# Fitting a helical minibinder to ribonuclease H

The site on this ribonuclease H from Campylobacterales poses a problem of mixed chemistry. Helices and strands present nonpolar side chains among lysines, glutamates and accessible backbone groups. A partner must cover the greasy surface while compensating any polar group it shields from water.

Target sequence: MKWVTLFCDGSSLGNPGDGGWCGILRYKDKEKIISGGESNATNNQMELKALINSLKALKEPCYVKVVSDSTYVLDGLSKWLPNWIKKDFKNVKNPDLWREFIEVSKPHKIEIMWVKGHSGHIENEKCDKIAKQEALKIKNARMGYGTTKEI

Starting binder, 71 residues: DDEMVVIQAYFYSNYQPGKDPTSDEEARKIIREVIESFDGAEELTEEEMNELIERAFPLFLEFIEERRKQQ

Structure prediction before any mutation:
Amino acid sequence: MKWVTLFCDGSSLGNPGDGGWCGILRYKDKEKIISGGESNATNNQMELKALINSLKALKEPCYVKVVSDSTYVLDGLSKWLPNWIKKDFKNVKNPDLWREFIEVSKPHKIEIMWVKGHSGHIENEKCDKIAKQEALKIKNARMGYGTTKEI
Amino acid sequence: DDEMVVIQAYFYSNYQPGKDPTSDEEARKIIREVIESFDGAEELTEEEMNELIERAFPLFLEFIEERRKQQ
């Protein structure tokens, strides 16, 4: 199995609001940046979508070390097990996203490494900036500011 | 299956070098402690707990072996 590092972050302008997400996949000296945005999103939805979409970009089973400054994925896992055992997603926010995360994770070995925010991890800072830029793109497109009609 | 994805992610995320089990009994105890750390684990019957432990056991052993290769 290849060892891949995934740096990811999500952001929203409001909770919910215009959202953006970013993942940076690194294997040896190679790097792939993946990002996107959507409206009516929460921060937690964007963090989970960063994970989901980045894992989907892997073309084969990998050992994946996820580096994040959010405990949301770990907290979601601890709250999910009772509902999963009962075969019921009651009281779990974002159940469809969590189902999708589980499905895309199955071929891989996932380690989630929490890092303290502002700890000097350049890649997490890059993800944060890109996620915020994606959210602003969604806001500008929704409000019509991002269209350049003249000139 | 889906429960095992969650439990495995927890193994990988909380691994502590030098605390590998020395017996099958110790391995099962570690797995039980992991399951008990989840919110709502107190609602599990002993039968449900034992089923989860036995399903997780071969995956836990695989995890330990993989981490040793990566050290």

All structures are computed, and every verdict on binding is a prediction rather than a measurement. Each candidate is made from the best design so far, the incumbent, and compared with it. Mutations are always in the binder, and target residues are marked as such.

## D2F/F38M/E62S/R67K

The predicted consequence of D2F/F38M/E62S/R67K for complex formation is a loss. In the starting design, D2 on the first helix forms a salt bridge with target K106, as does E62 on the third with target K109. Loop residue F38 rests on target S78 and L81, while R67 grazes target E111. The candidate has no reliable pose, so removal of the salt bridges is only a possible cause.

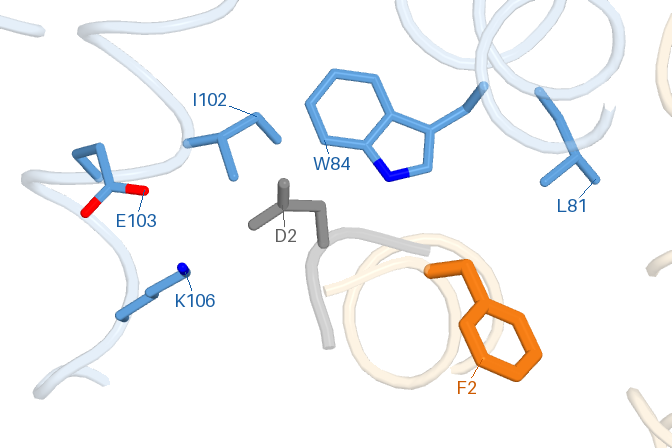
D2F overlaid on the earlier pose near target W84, I102 and K106, with the old side chain gray, the new one orange and target residues blue. Here and below, any dashes link polar atoms that lie close in one sampled model; the discussion ignores those that don't recur across predictions.

## D2L/Q16K/F38Y

Compared with the incumbent, D2L/Q16K/F38Y produces looser predicted binding. Loop residue Q16 has no lasting contact to lose, which directs suspicion toward the missing carboxylate at position 2 or the added hydroxyl at 38. The model cannot place this candidate with confidence.

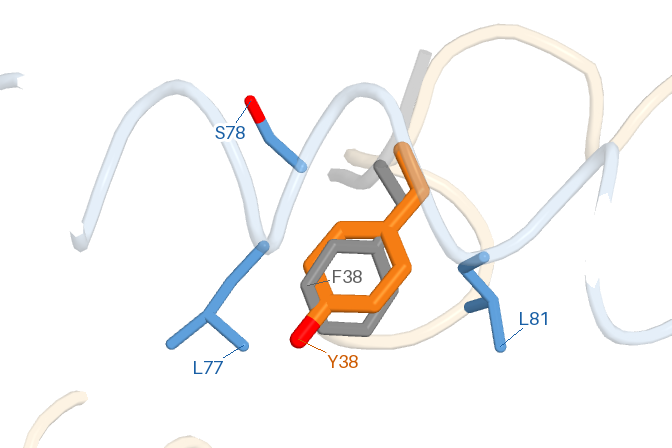
F38Y overlaid on the earlier pose beside target L77, S78 and L81.

## Q8R

The model suggests that Q8R leaves affinity lower than before. Q8, on the first helix, only brushes target K109, and the arginine variant has no dependable pose. So marginal a contact does not explain the loss.

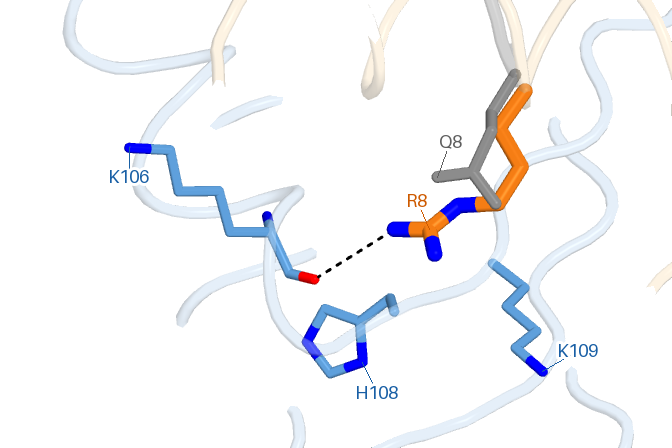
Q8R near target K106, H108 and K109.

## E3L/V6L/Y12K/E43S

For E3L/V6L/Y12K/E43S, the computed effect on association is a loss. In the incumbent, E3 lies against target L81, W84 and I85, V6 against target L77, and Y12 against target Y63, K109 and E111. Loop residue E43 pairs with target K86. Giving up both an aromatic ring and a salt bridge could be costly, but the candidate's placement is too uncertain to tell.

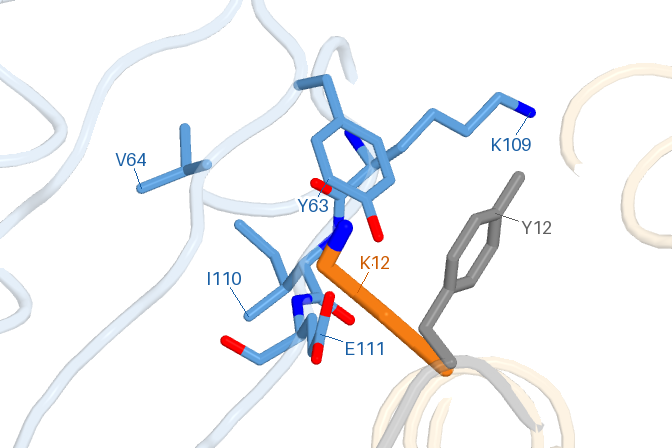
Y12K overlaid on the earlier pose near target Y63, K109 and E111.

## D2L

D2L alone gives looser predicted binding than the incumbent. The aspartate contacts target W84 and I102 and bridges to target K106, despite the like charge of target E103 nearby. Leucine yields no trustworthy pose. Charge pairing therefore seems more valuable here than extra nonpolar surface.

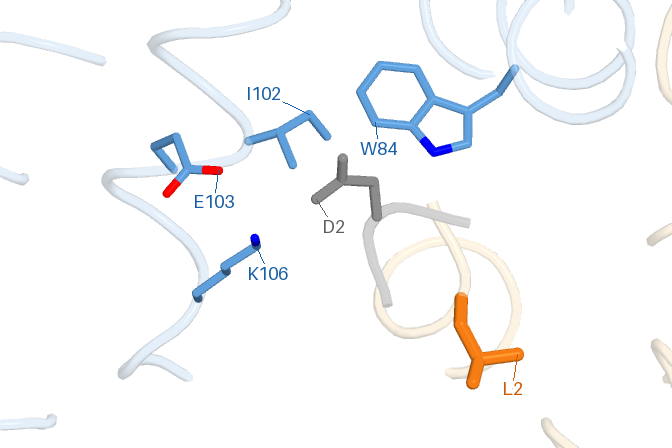
D2L overlaid on the earlier pose among target W84, I102, E103 and K106.

## Q8M/A9I/Y12F

According to the model, Q8M/A9I/Y12F leaves affinity far higher than before. A9 scarcely reaches target L77 and I110, whereas isoleucine packs against both and extends to target F101 and I112. M8 only skims the target, and F12 makes lighter contact than the tyrosine did. Elsewhere, V6 gains target W84 and I102, while L44 eases away from target I85.

Filling a hydrophobic recess at position 9 is the likeliest explanation, although that mutation is not isolated. All three carry forward into the new incumbent.

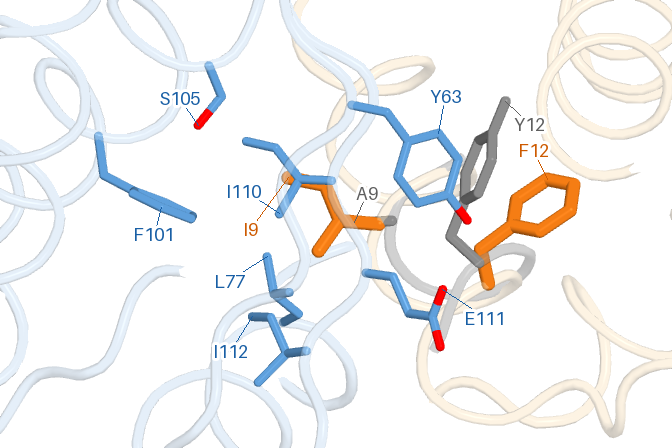
A9I and Y12F with target L77, F101, I110, E111 and I112.

## D39L/L44I/E62T/F63N

The predicted consequence of D39L/L44I/E62T/F63N is a large loss in binding. The mutations remove the E62 salt bridge to target K109 and the F63 ring that covers target Y63, K109 and I110. They also replace D39, which adjoins target K79 and shares a backbone hydrogen bond with target S78, and L44, a marginal contact. No convincing pose emerges to separate these effects.

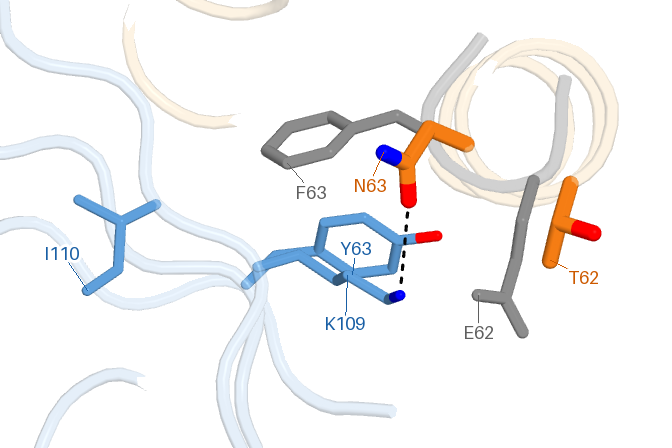
F63N and E62T beside target Y63, K109 and I110.

## E3L/F12Y/S13T/E66D

Against the incumbent, E3L/F12Y/S13T/E66D produces tighter predicted binding. Position 3 trades a salt bridge with target K87 for packing on target P82. The restored Y12 settles on target K109 and E111, and T13 retains the serine's hydrogen bond to the backbone of target I112. D66 touches less of the target than the glutamate did but hydrogen-bonds to target Y63.

The pose also shifts, moving V6 from target L77, W84 and I102 onto target L81 and P82. The gain belongs to the set as a whole, which becomes the incumbent.

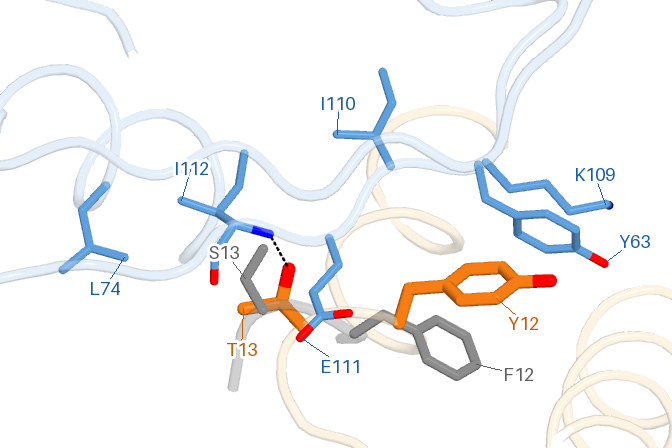
S13T and F12Y near target K109, E111 and I112.

## I9S/F38Y/E43D

The model puts affinity far lower after I9S/F38Y/E43D and finds no secure pose. In the incumbent, I9 contacts target L77, F101 and I110, F38 covers target S78, K79 and P82, and E43 hardly meets target K86. A small, polar serine is a poor match for the hydrocarbon around position 9 and is the leading suspect, though F38Y may contribute.

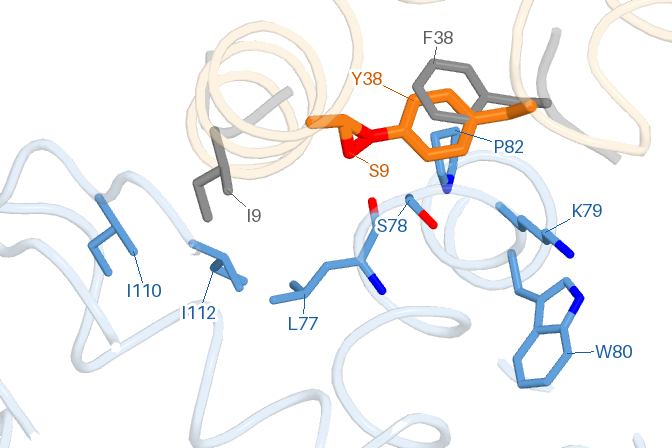
F38Y and I9S with target L77, S78, K79, P82 and I110.

## Y10M

The computed effect of Y10M on complex formation is a gain. Tyrosine at this first-helix position only grazes target S78, whereas methionine packs against it. A flexible, unbranched chain presumably follows the surface better than a rigid ring. The credit goes to this single mutation, which joins the incumbent.

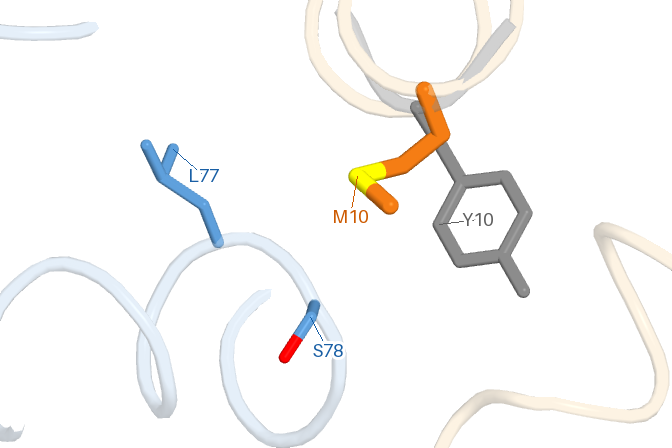
Y10M beside target L77 and S78.

## I9L/D66N/Q70M

Relative to the incumbent, I9L/D66N/Q70M gives much looser predicted binding. Leucine still meets target F101 and I110, but T13 loses its packing on target I112. N66 only brushes target Y63, where the aspartate packed, and M70 adds that ring to an existing contact with target W3. Altered branching at position 9 or the lost charge at 66 may matter, but these modest contact changes do not account for the size of the drop.

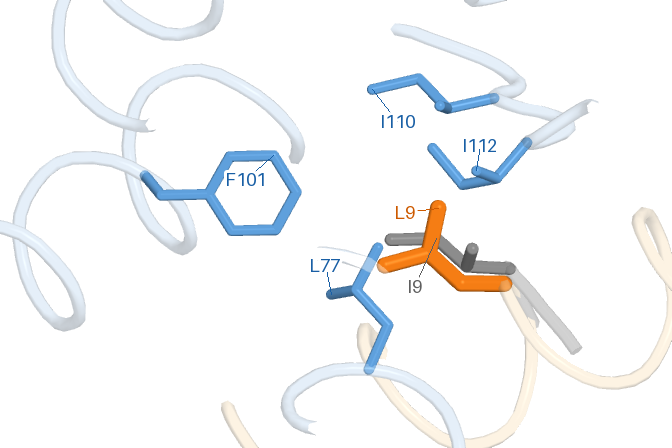
I9L among target L77, F101, I110 and I112.

## L3Q/V6A/T13S/E62R

Modelled affinity after L3Q/V6A/T13S/E62R is far lower than before. Q3 adds a hydrogen bond to the backbone of target P82, and A6 still touches target L81 and P82, though with a smaller side chain. S13 keeps the bond to target I112 but gives up packing on it and on target W114, meeting target E111 instead. Position 62 has no stable contact in either form. Thinner nonpolar coverage along the first helix probably outweighs the new bond.

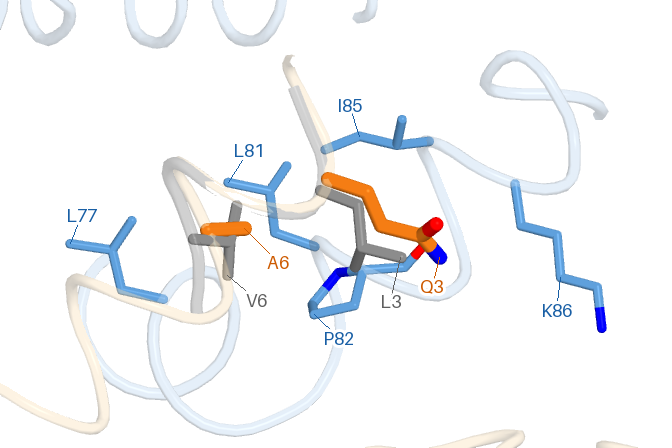
V6A and L3Q near target L81, P82 and I85.

## V5I/T13S/F38Y/D66E

For V5I/T13S/F38Y/D66E, the predicted result is a loss in binding. Position 5 keeps target K106 but loses target I102, S13 no longer reaches target W114, and E66 leaves target Y63. Y38 preserves the phenylalanine's packing and adds a hydrogen bond to the backbone of target L77, while V6 and I9 pick up contacts. These additions apparently fail to repay the losses.

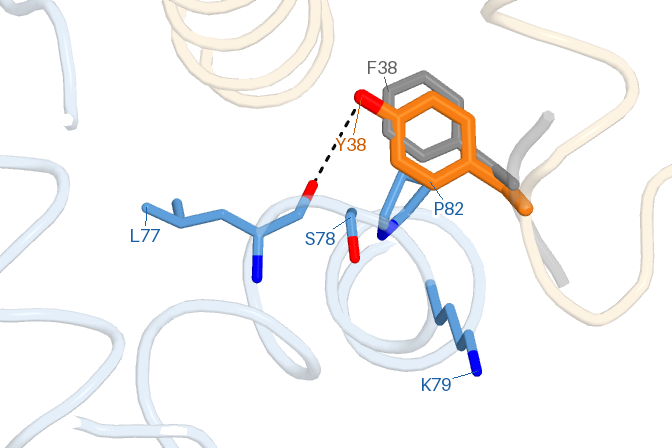
F38Y with target L77, S78, K79 and P82.

## D2T/M8I/E62L

D2T/M8I/E62L produces much looser predicted binding than the incumbent. Threonine hydrogen-bonds to target W80 but forfeits the salt bridge to target K106. Positions 8 and 62 make no persistent contact before or after, yet V6, M10 and F38 all lose packing. Together with D2L, this suggests that the aspartate helps seat the first helix, although indirect effects of the other mutations remain possible.

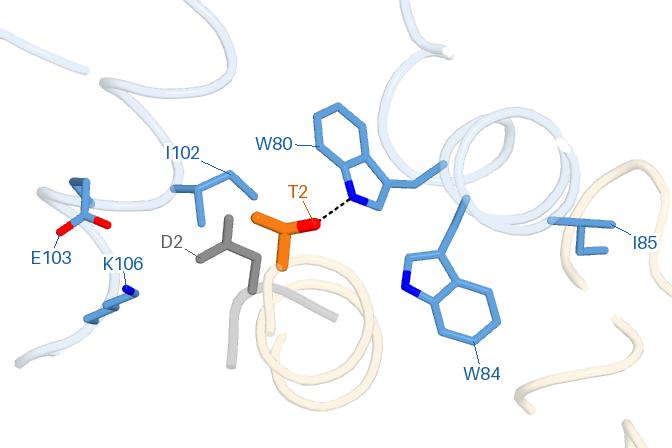
D2T near target W80, I102 and K106.

## M8R

The model suggests that M8R leaves affinity about where it was, so the incumbent stays. Methionine has no steady partner, while arginine hydrogen-bonds to the backbone of target K106. On the third helix, E62 regains its salt bridge with target K109 as R67 loses one with target E111, changes that may offset each other. Since Q8R was unfavorable in the starting design, tolerance for arginine seems to depend on the surrounding interface.

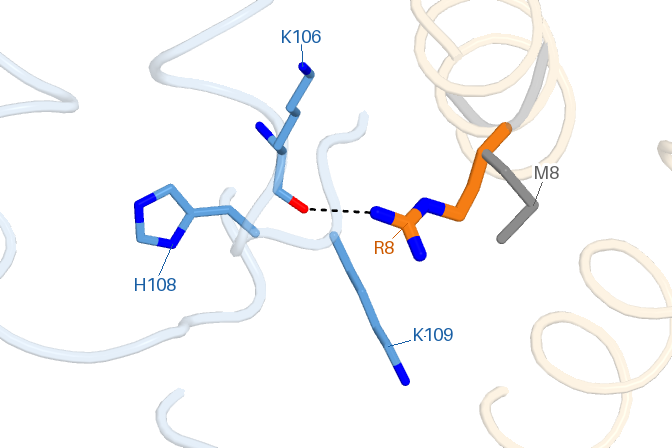
M8R near target K106, H108 and K109.

## Y12F

The predicted consequence of Y12F for association is a loss. Phenylalanine keeps the contacts with target K109 and E111 and adds target I110, while D66 gains a salt bridge with target K109. These contacts do not explain the decline, though a hydroxyl may suit such charged surroundings. The result hints that the earlier Q8M/A9I/Y12F gain came despite its phenylalanine.

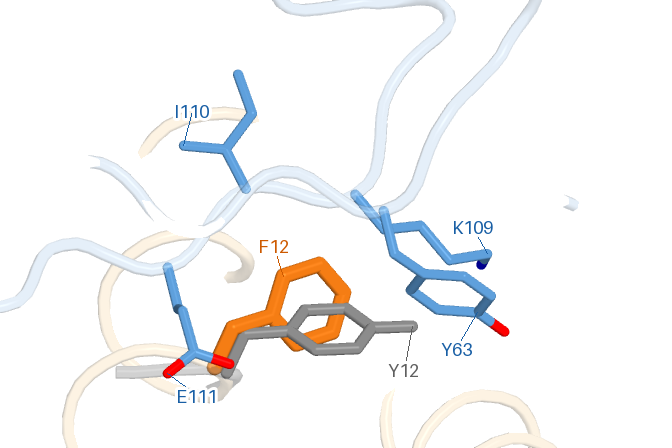
Y12F beside target K109, I110 and E111.

## L3Q/D39L/E43K/D66Q

Compared with the incumbent, L3Q/D39L/E43K/D66Q gives much looser predicted binding. Q3 again bonds to the backbone of target P82, and Q66 still rests on target Y63. Position 43 stays out of contact. L39 moves onto target P82, losing the backbone hydrogen bond that D39 makes with target K79, and F38 also lets go of that lysine. A displaced loop is a plausible cause, though not an isolated one.

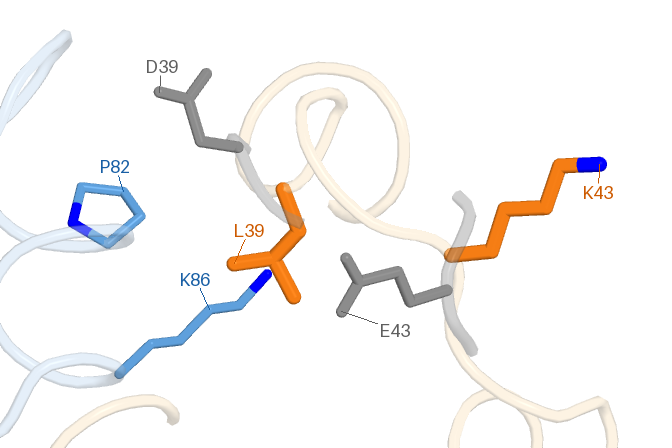
D39L and E43K near target P82 and K86, with the old binder overlaid on the new pose.

## The final design and what the target asks of it

The best design overall is the Y10M candidate, which differs from the start by E3L/Q8M/A9I/Y10M/S13T/E66D. Its modelled interface is confident, and its predicted binding is far better than that of the starting design.

Final sequence: DDLMVVIMIMFYTNYQPGKDPTSDEEARKIIREVIESFDGAEELTEEEMNELIERAFPLFLEFIEDRRKQQ

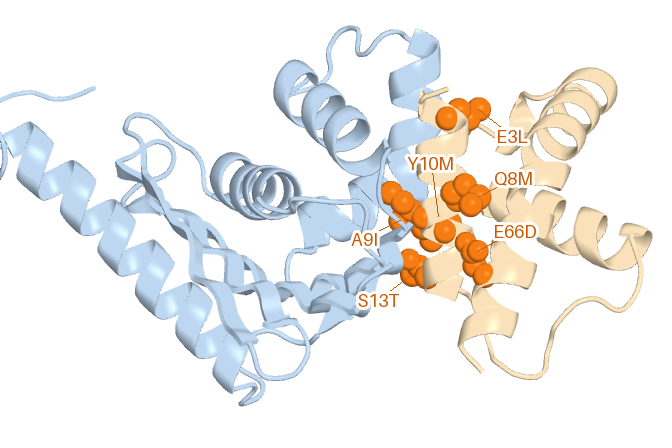
The final complex, with the target pale blue, the binder pale orange and side chains that differ from the start as orange spheres.

The predictions favor a first helix with a nonpolar face: I9 against target F101 and I110, M10 against target S78, L3 and V6 around target P82, and V5 on target I102. Polar groups flank this face, with D2 pairing with target K106, Y12 lying over target K109 and E111, and T13 combining a hydrogen bond to the backbone of target I112 with packing on target W114.

Beyond that helix, the favored arrangement holds F38 and D39 against the region of target K79. It also sets D66 on target Y63, R67 opposite target E111 and Q70 on target W3. Single mutations support the choices at positions 2, 10 and 12, while the others rest on grouped changes or modelled contacts.

The predictions argue against removing the charge at position 2 or the hydroxyl at 12. More tentatively, they disfavor shrinking the side chains at 6, 9 and 13, or introducing leucine at 9 or 39 or tyrosine at 38. An extra hydrogen bond appears to be a poor bargain when it comes at the expense of packing or the salt bridge to target K106.